# Interface swaps in an antibody Fv designed against translation initiation factor 1A

The target is the S1-like domain of translation initiation factor 1A from Desulfurococcus amylolyticus. Its binding site combines a basic stretch, a hydrophobic patch and several acidic side chains.

Target sequence: GEIPLPNPDEGTIICGVVRHLGGDYLIAKCLDGVDRKIRIPGKLRRKVWITEGDIILVGLWDFSSEKGEVVYKYG

Starting Fv: VH: QVQLVQSGAEVKKPGASVKVSCKASGYTFTNSYINWVRQATGQGLEWMGWILPLVGLYGYAQKFQGRVTMTRNTSISTAYMELSSLRSEDTAVYYCARQSFGSEDHALHYWGQGTTVTVSS VL: QSVLTQPPSVSAAPGQKVTISCSGSSSLIEDNDVSWYQQLPGTAPKLLIYDNNKRPSGIPDRFSGSKSGTSATLGITGLQTGDEADYYCGTVDDSEEDADVFGGGTKLTVL

Structure prediction before any mutation:
Amino acid sequence: GEIPLPNPDEGTIICGVVRHLGGDYLIAKCLDGVDRKIRIPGKLRRKVWITEGDIILVGLWDFSSEKGEVVYKYG
Amino acid sequence: QVQLVQSGAEVKKPGASVKVSCKASGYTFTNSYINWVRQATGQGLEWMGWILPLVGLYGYAQKFQGRVTMTRNTSISTAYMELSSLRSEDTAVYYCARQSFGSEDHALHYWGQGTTVTVSS
Amino acid sequence: QSVLTQPPSVSAAPGQKVTISCSGSSSLIEDNDVSWYQQLPGTAPKLLIYDNNKRPSGIPDRFSGSKSGTSATLGITGLQTGDEADYYCGTVDDSEEDADVFGGGTKLTVL
């Protein structure tokens, strides 16, 4: 199937999961060099299982690009 | 100038299916969720489900599980909602709506014009 | 069963102000952000307020939102006859993977 690609102009970026923070949040190191607090949205909670070291595609929040949410897990 | 333009009105008989389209423009189609919401005449808004066009993941309201299918075609920036085994109580206006990314922002920022589906015996 | 309760109708004269309430459980209102939608007759809903109190671009500041405990409130000042519409609050049900939940709607009449 198709693998989604990041597009920073459209607000998506690849990040590596560093650790879970508890609840629906994690810390990830993103390709732009920024560490971010990333939300696992409720819409994806039962559809995507994420662990430390996973590579994820992150949708950056409007007006708060230092934050984002998971939209896809690679692998 | 985000726009969501939906397909035209449909008249169906009980037991048939309907497929409503929602063509997006003015933003990157894969960069948000599309939700489907319906409204029977004189009634409130009823959420049906969502699709994430980037990857094709979806989730349906339990009421519609087994009767609804949400899909998309990213090459033409179009989302679809198909509702099968139609009954008279499915007569409603069907809307698509865009939900932007954001952990606290579940709001539906942009709405299509609506598609009237009439189910009559 | 996730329910948001709104009064079925409210009314006020042109130039006055009105509030529309939206109440629900703590999980629906306290723990989640509330949005408000305006639906003019014969048209699609339009977002007025998101994140409890924020306005999208193009929404005048005479529309405001607030939240206290298990109740959210839409405020409208300087009422105009063009404000006659149905108003819906919305939130999500976290226990249902962020399923959207709408209030039953409030018809605003401007007399």
């Amino acid at each position: 199937g198709e693998i989604p690609l990041p597009n920073p102009d459209e607000g998506t970026i690849i990040c590596g999961v560093v650790r879970h923070l508890g609840g629906d949040y994690l810390i990830a190191k993103c390709l732009d060099g920024v560490d971010r607090k990333i939300r696992i949205p409720g819409k994806l909670r039962r559809k995507v299982w994420i662990t430390e070291g996973d590579i994820i595609l992150v949708g950056l929040w409007d007006f708060s690009s230092e934050k984002g949410e998971v939209v896809y897990k690679y692998g | 100038q985000v726009q969501l333009v939906q397909s035209g009105a449909e008249v169906k008989k009980p037991g048939a299916s309907v497929k409503v389209s929602c063509k997006a423009s003015g933003y990157t189609f894969t960069n948000s969720y599309i939700n489907w919401v319906r409204q029977a005449t004189g009634q409130g808004l009823e959420w049906m489900g969502w699709i994430l066009p980037l990857v094709g993941l979806y989730g349906y309201a339990q009421k519609f599980q087994g009767r609804v299918t949400m899909t998309r075609n990213t090459s033409i920036s179009t989302a679809y909602m198909e509702l099968s085994s139609l009954r008279s109580e499915d007569t409603a206006v069907y809307y698509c709506a865009r939900q932007s990314f954001g952990s606290e922002d579940h709001a539906l920022h942009y709405w299509g014009q609506g598609t009237t589906v009439t189910v009559s015996s | 069963q996730s329910v948001l309760t709104q009064p079925p109708s409210v009314s006020a004269a042109p130039g006055q102000k009105v509030t529309i309430s939206c109440s629900g459980s703590s999980s629906l209102i306290e723990d989640n952000d509330v949005s408000w939608y305006q639906q003019l007759p014969g048209t699609a809903p339009k977002l007025l307020i998101y994140d409890n109190n924020k306005r999208p671009s193009g929404i005048p500041d005479r529309f405001s939102g607030s939240k206290s405990g298990t109740s959210a409130t839409l405020g409208i000042t300087g009422l105009q006859t063009g404000d006659e519409a149905d108003y819906y609050c919305g939130t999500v049900d976290d226990s249902e993977e962020d399923a959207d939940v709408f209030g039953g709607g409030t018809k605003l009449t401007v007399l």

Numbering is sequential along each chain. Binder residues carry VH or VL, and unprefixed residues belong to the target. Every structure and binding effect described here is computed, not measured.

Initially, VH L52, VH L54 and VH V55 cover the hydrophobic patch of P4, V71 and Y72. VH F101 rests against G59, E69 and V71, while VL D98 pairs with R39. Each candidate derives from the best design so far, called the parent.

## VL D33K/D100H

VL D33K/D100H is predicted to boost binding and becomes the parent. VL position 33 has no persistent contact before or after, whereas VL H100 grazes K43, which the aspartate did not. Such a small change in contacts explains little, and neither swap can be credited alone.

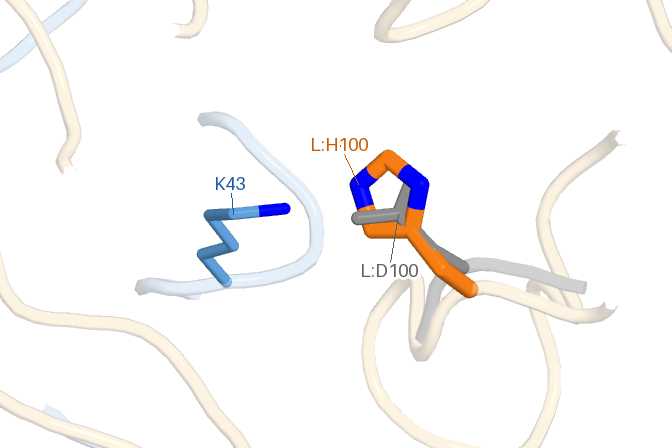
VL D100H beside target K43, with the old side chain gray, the new one orange and target residues blue. Throughout, dashed lines are the polar contacts of just the one model drawn; some don't hold up in repeat predictions, and the text doesn't count them.

## VH S103K and VL E97D

VH S103K with VL E97D is inferior by the score. The lysine trades a glancing contact with R39 for a salt bridge to D62. VL D97 keeps the bridge to R46 and adds one to R45. However, VH Y33 loses its hydrogen bond to E69 and VH L52 its packing on V71, which may outweigh the new ion pairs.

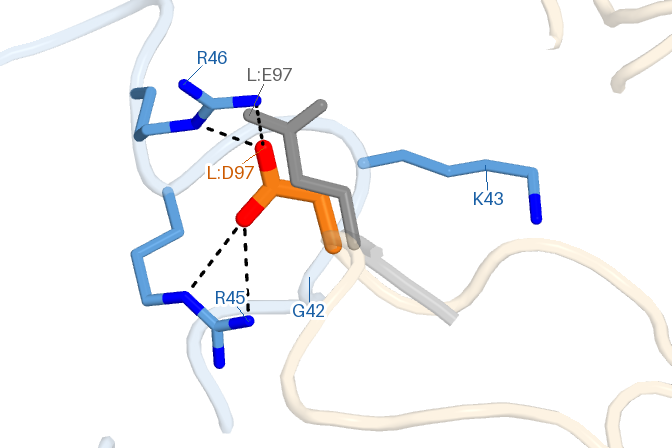
VL E97D with target G42, K43, R45 and R46.

## VL S95W/E97W

The predicted effect of VL S95W/E97W is strongly negative. In the parent, VL S95 brushes R46 and VL E97 forms a salt bridge with it. The candidate has no reliable binding pose, plausibly because two bulky rings fit poorly where an acid complemented the basic stretch.

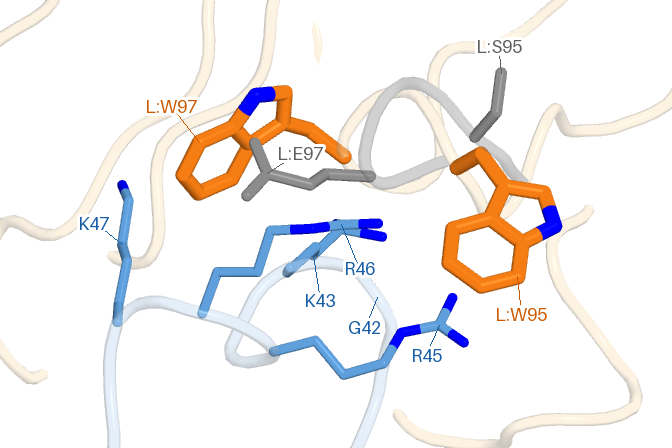
VL S95W/E97W near target R45, R46 and K47.

## VH S100T/F101H and VL E97D

VH S100T/F101H with VL E97D leaves predicted binding essentially unchanged, so the parent stays. VH H101 preserves the phenylalanine's packing and adds T12 and a hydrogen bond to the E10 backbone, while VL D97 bridges R45 and R46. Losses appear to offset these gains, including the bonds from VH S100 to D62 and from VH Y33 to E69.

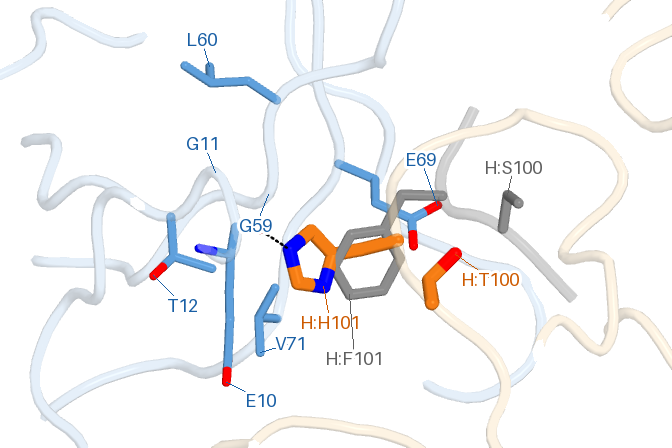
VH S100T/F101H with target E10, T12, G59, E69 and V71.

## VH F101H/S103K

VH F101H/S103K is predicted to diminish binding. Here the histidine bonds to the L60 backbone but gives up the packing on E69 and V71, and the lysine only skims R39, W61 and E69. Hydrogen bonds to D62 and E69 also disappear, suggesting that CDR-H3 sits less snugly.

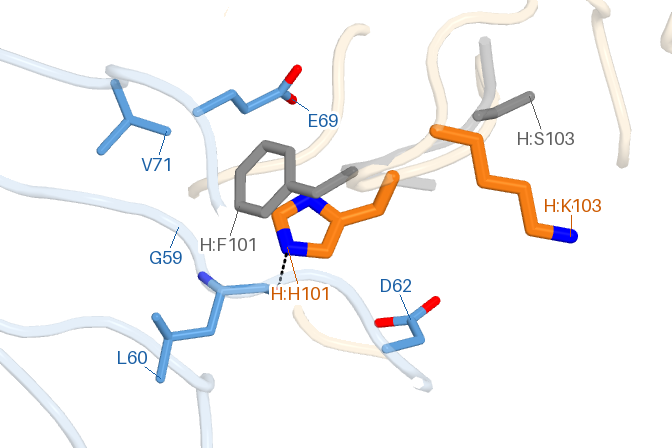
VH F101H/S103K with target G59, L60, D62, E69 and V71.

## VH L52F/S100P and VL H100D

VH L52F/S100P with VL H100D is predicted to destabilize the complex severely. The replaced residues contacted V71, D62 and, faintly, K43, respectively, and no dependable pose emerges without them. Proline removes the serine hydroxyl and restricts the backbone, so it may distort CDR-H3, although the three swaps cannot be separated.

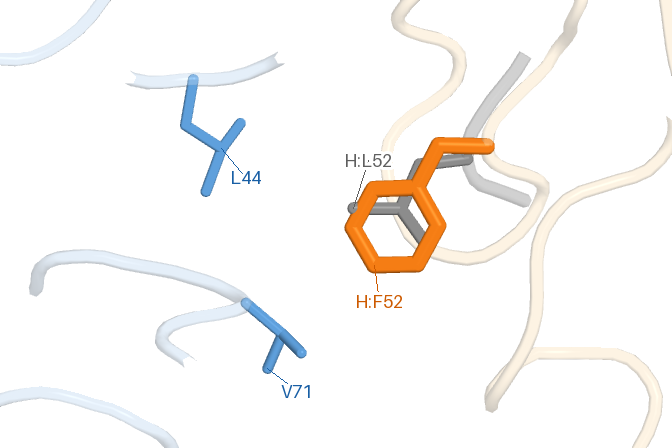
VH L52F near target L44 and V71.

## VH N31L/F101H and VL E97D

VH N31L/F101H with VL E97D is superior by the score, and all three swaps are carried forward. VH L31 exchanges a hydrogen bond to the E10 backbone for packing on T12 and V71. VH H101 bonds to E69 and the backbones of G59 and L60, which a phenylalanine ring cannot do. VL D97 retains the R46 salt bridge, and VL H100 now bonds to K43.

The earlier neutral candidate differs only in having VH S100T instead of VH N31L. The advantage therefore seems to come from adding the leucine, keeping the serine, or both.

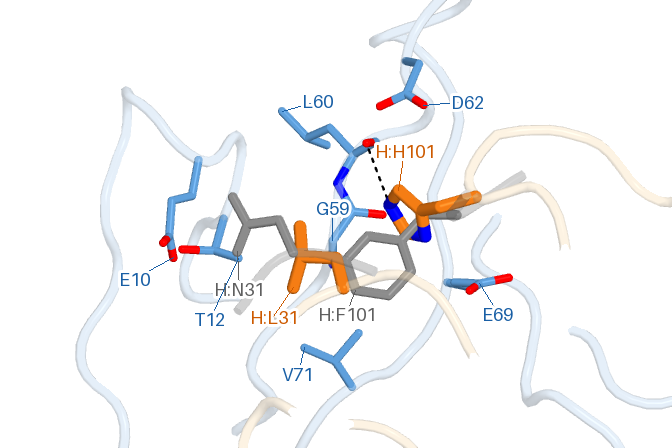
VH N31L/F101H with target E10, T12, G59, L60, E69 and V71.

## VH S103K/H109N

For VH S103K/H109N, the predicted effect is negative. Where serine grazed W61, lysine engages D62 and the L60 backbone, while VH position 109 still has no lasting contact. The pose shifts, and VH L31 leaves T12. All three candidates containing VH S103K fall below their parents, suggesting that its long side chain disturbs neighboring contacts, though it is never tested alone.

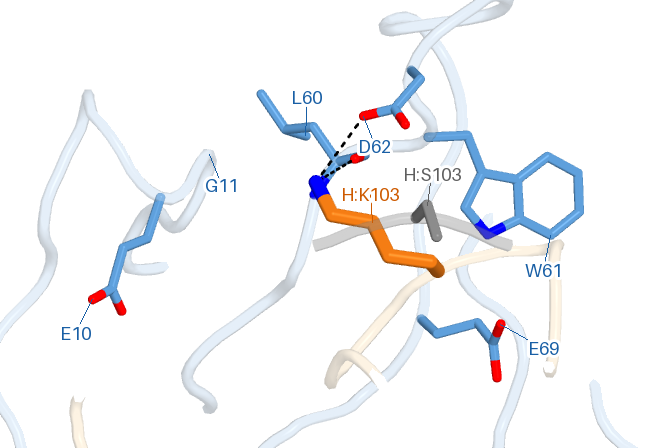
VH S103K near target L60, W61 and D62, with the old binder overlaid on the new pose.

## VH L52F/D105P/H109N

VH L52F/D105P/H109N is predicted to destabilize the complex. Like the leucine before it, VH F52 only brushes V71, and VH positions 105 and 109 lack persistent contacts in either design. Elsewhere, VH L31 moves from T12 to P4, and hydrogen bonding to E10 passes from VH T30 to VH T28. These exchanges do not clearly explain the decline.

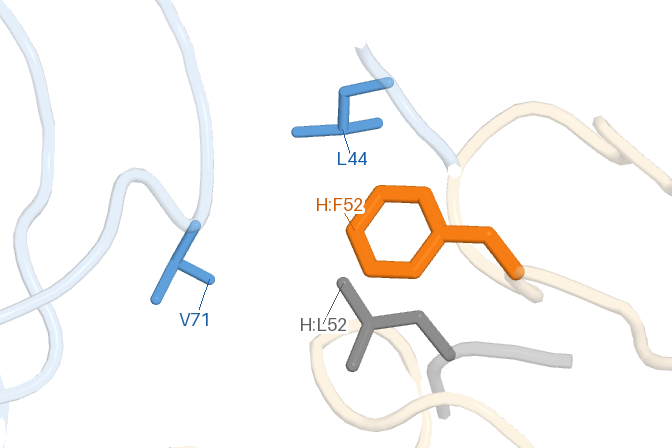
VH L52F with target L44 and V71.

## VH L54Y/V55A

By the score, VH L54Y/V55A is far inferior. Tyrosine keeps P4 and V71 and adds L57 and a bond to the L5 backbone, while alanine keeps Y72 but loses P4. VH H101 also loses its bonds to the G59 and L60 backbones. Redistributing bulk in CDR-H2 may thus gain local contacts at the expense of fit elsewhere.

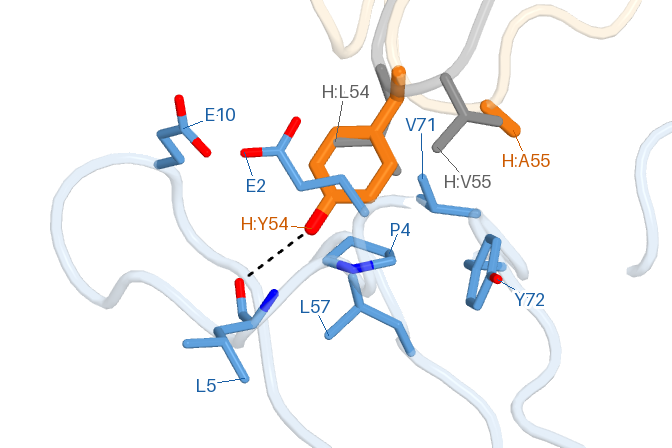
VH L54Y/V55A with target P4, L5, L57, V71 and Y72.

## VH L31Y/L54W

VH L31Y/L54W is predicted to diminish binding sharply. Both leucines lay against V71, one also reaching T12 and the other P4. The candidate cannot be placed on the target with confidence, perhaps because two large aromatics crowd the same patch.

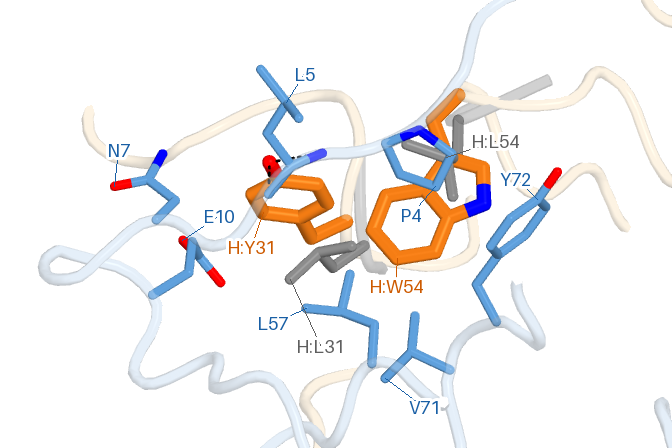
VH L31Y/L54W near target P4, E10, L57 and V71, with the old binder overlaid on the new pose.

## VH L52F/H109N

VH L52F/H109N is predicted to stabilize the complex and becomes the parent. In a shifted pose, VH F52 packs against V71 and Y72, where leucine only skimmed L44 and V71, and VH L31 moves from T12 to L57. Fuller hydrophobic coverage is a plausible cause, although VH N109, without a lasting contact, could contribute indirectly.

The same pair was inferior when accompanied by VH D105P. That comparison isolates the proline as harmful in this background, probably through its effect on loop shape.

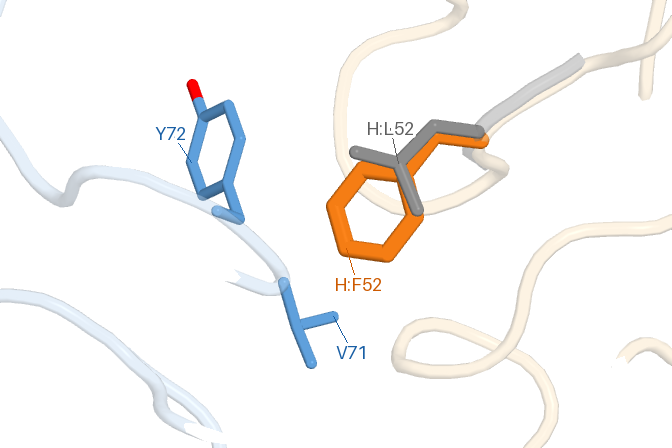
VH L52F with target V71 and Y72, with the old binder overlaid on the new pose.

## VL D97E/H100W

VL D97E/H100W has a large negative predicted effect. In the parent, VL D97 holds R46 and the K43 backbone, and VL H100 hydrogen-bonds to K43. No trustworthy pose remains after the swaps. Because earlier parents accommodated the glutamate, the bulky tryptophan is the likelier cause.

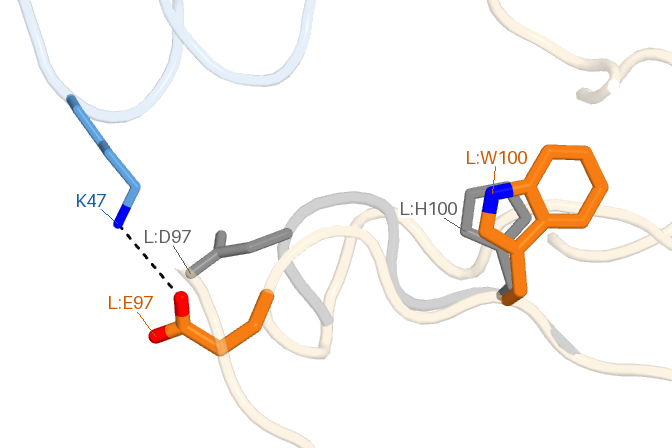
VL D97E/H100W and target K47, with the old binder overlaid on the new pose.

## VH H101F and VL H100W

VH H101F with VL H100W is predicted to diminish binding greatly. The swaps remove histidines that bonded to the E10 backbone and K43, respectively, and the resulting pose is too uncertain to interpret. Phenylalanine was accommodated in the starting Fv, so suspicion again falls on the tryptophan, without proof.

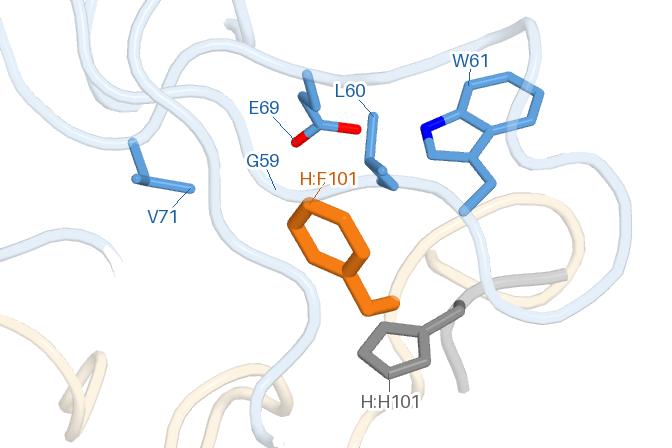
VH H101F near target G59, W61, E69 and V71, with the old binder overlaid on the new pose.

## VH Y27N/S103Y/H106D

VH Y27N/S103Y/H106D is markedly inferior by the score. VH H106 both packed against and bonded to K43 and E69, whereas the aspartate pairs with R39 in a shifted pose. VH N27 loses a faint contact with E10, and VH Y103 only grazes R39, W61 and E69. Losing the histidine's contacts, possibly with repulsion between the new acid and E69, is a reasonable but untested explanation.

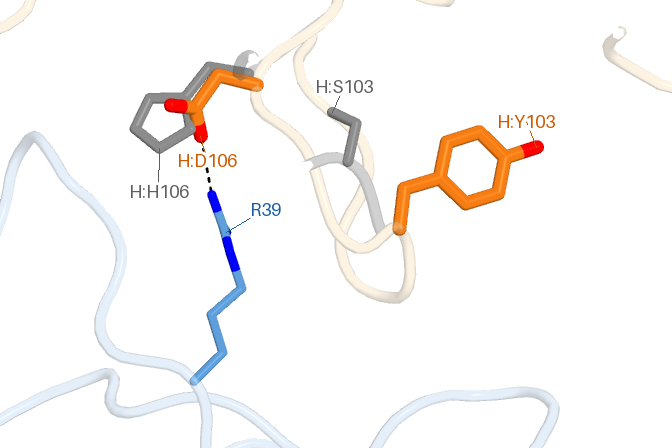
VH S103Y/H106D and target R39, with the old binder overlaid on the new pose.

## The final design and what the target favors

The best design carries VH N31L/L52F/F101H/H109N and VL D33K/E97D/D100H. It is far superior to the start by the score, and its interface is predicted with confidence.

Final Fv: VH: QVQLVQSGAEVKKPGASVKVSCKASGYTFTLSYINWVRQATGQGLEWMGWIFPLVGLYGYAQKFQGRVTMTRNTSISTAYMELSSLRSEDTAVYYCARQSHGSEDHALNYWGQGTTVTVSS VL: QSVLTQPPSVSAAPGQKVTISCSGSSSLIEDNKVSWYQQLPGTAPKLLIYDNNKRPSGIPDRFSGSKSGTSATLGITGLQTGDEADYYCGTVDDSEDDAHVFGGGTKLTVL

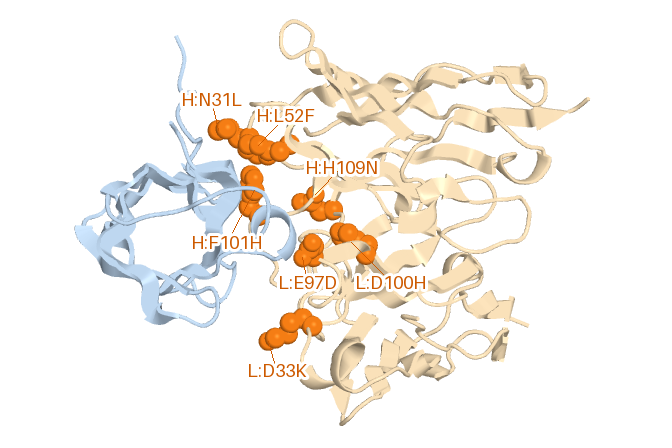
The whole final complex, with the target pale blue, the binder pale orange and side chains that differ from the start as orange spheres.

The predictions favor hydrophobic coverage of P4, L57, V71 and Y72, using aliphatic side chains at VH positions 31, 54 and 55 and phenylalanine at VH position 52. Nearby, they favor compact rings that can hydrogen-bond: VH H101 at the E10 backbone, VH H106 at K43 and E69, and VL H100 at K43. Along the basic stretch, VH Y33 and VH W50 provide aromatic packing on K43, while the acidic VL D94, VL D97 and VL D98 engage R45, R46 and the adjacent backbone.

The predictions disfavor candidates with tryptophans in CDR-L3, prolines in CDR-H3, large aromatics at VH positions 31 and 54, long side chains at VH position 103, or an acid at VH position 106. Most of these preferences are inferred from combined swaps. Across them, a new salt bridge or extra packing is no guarantee of better predicted binding when contacts elsewhere are lost.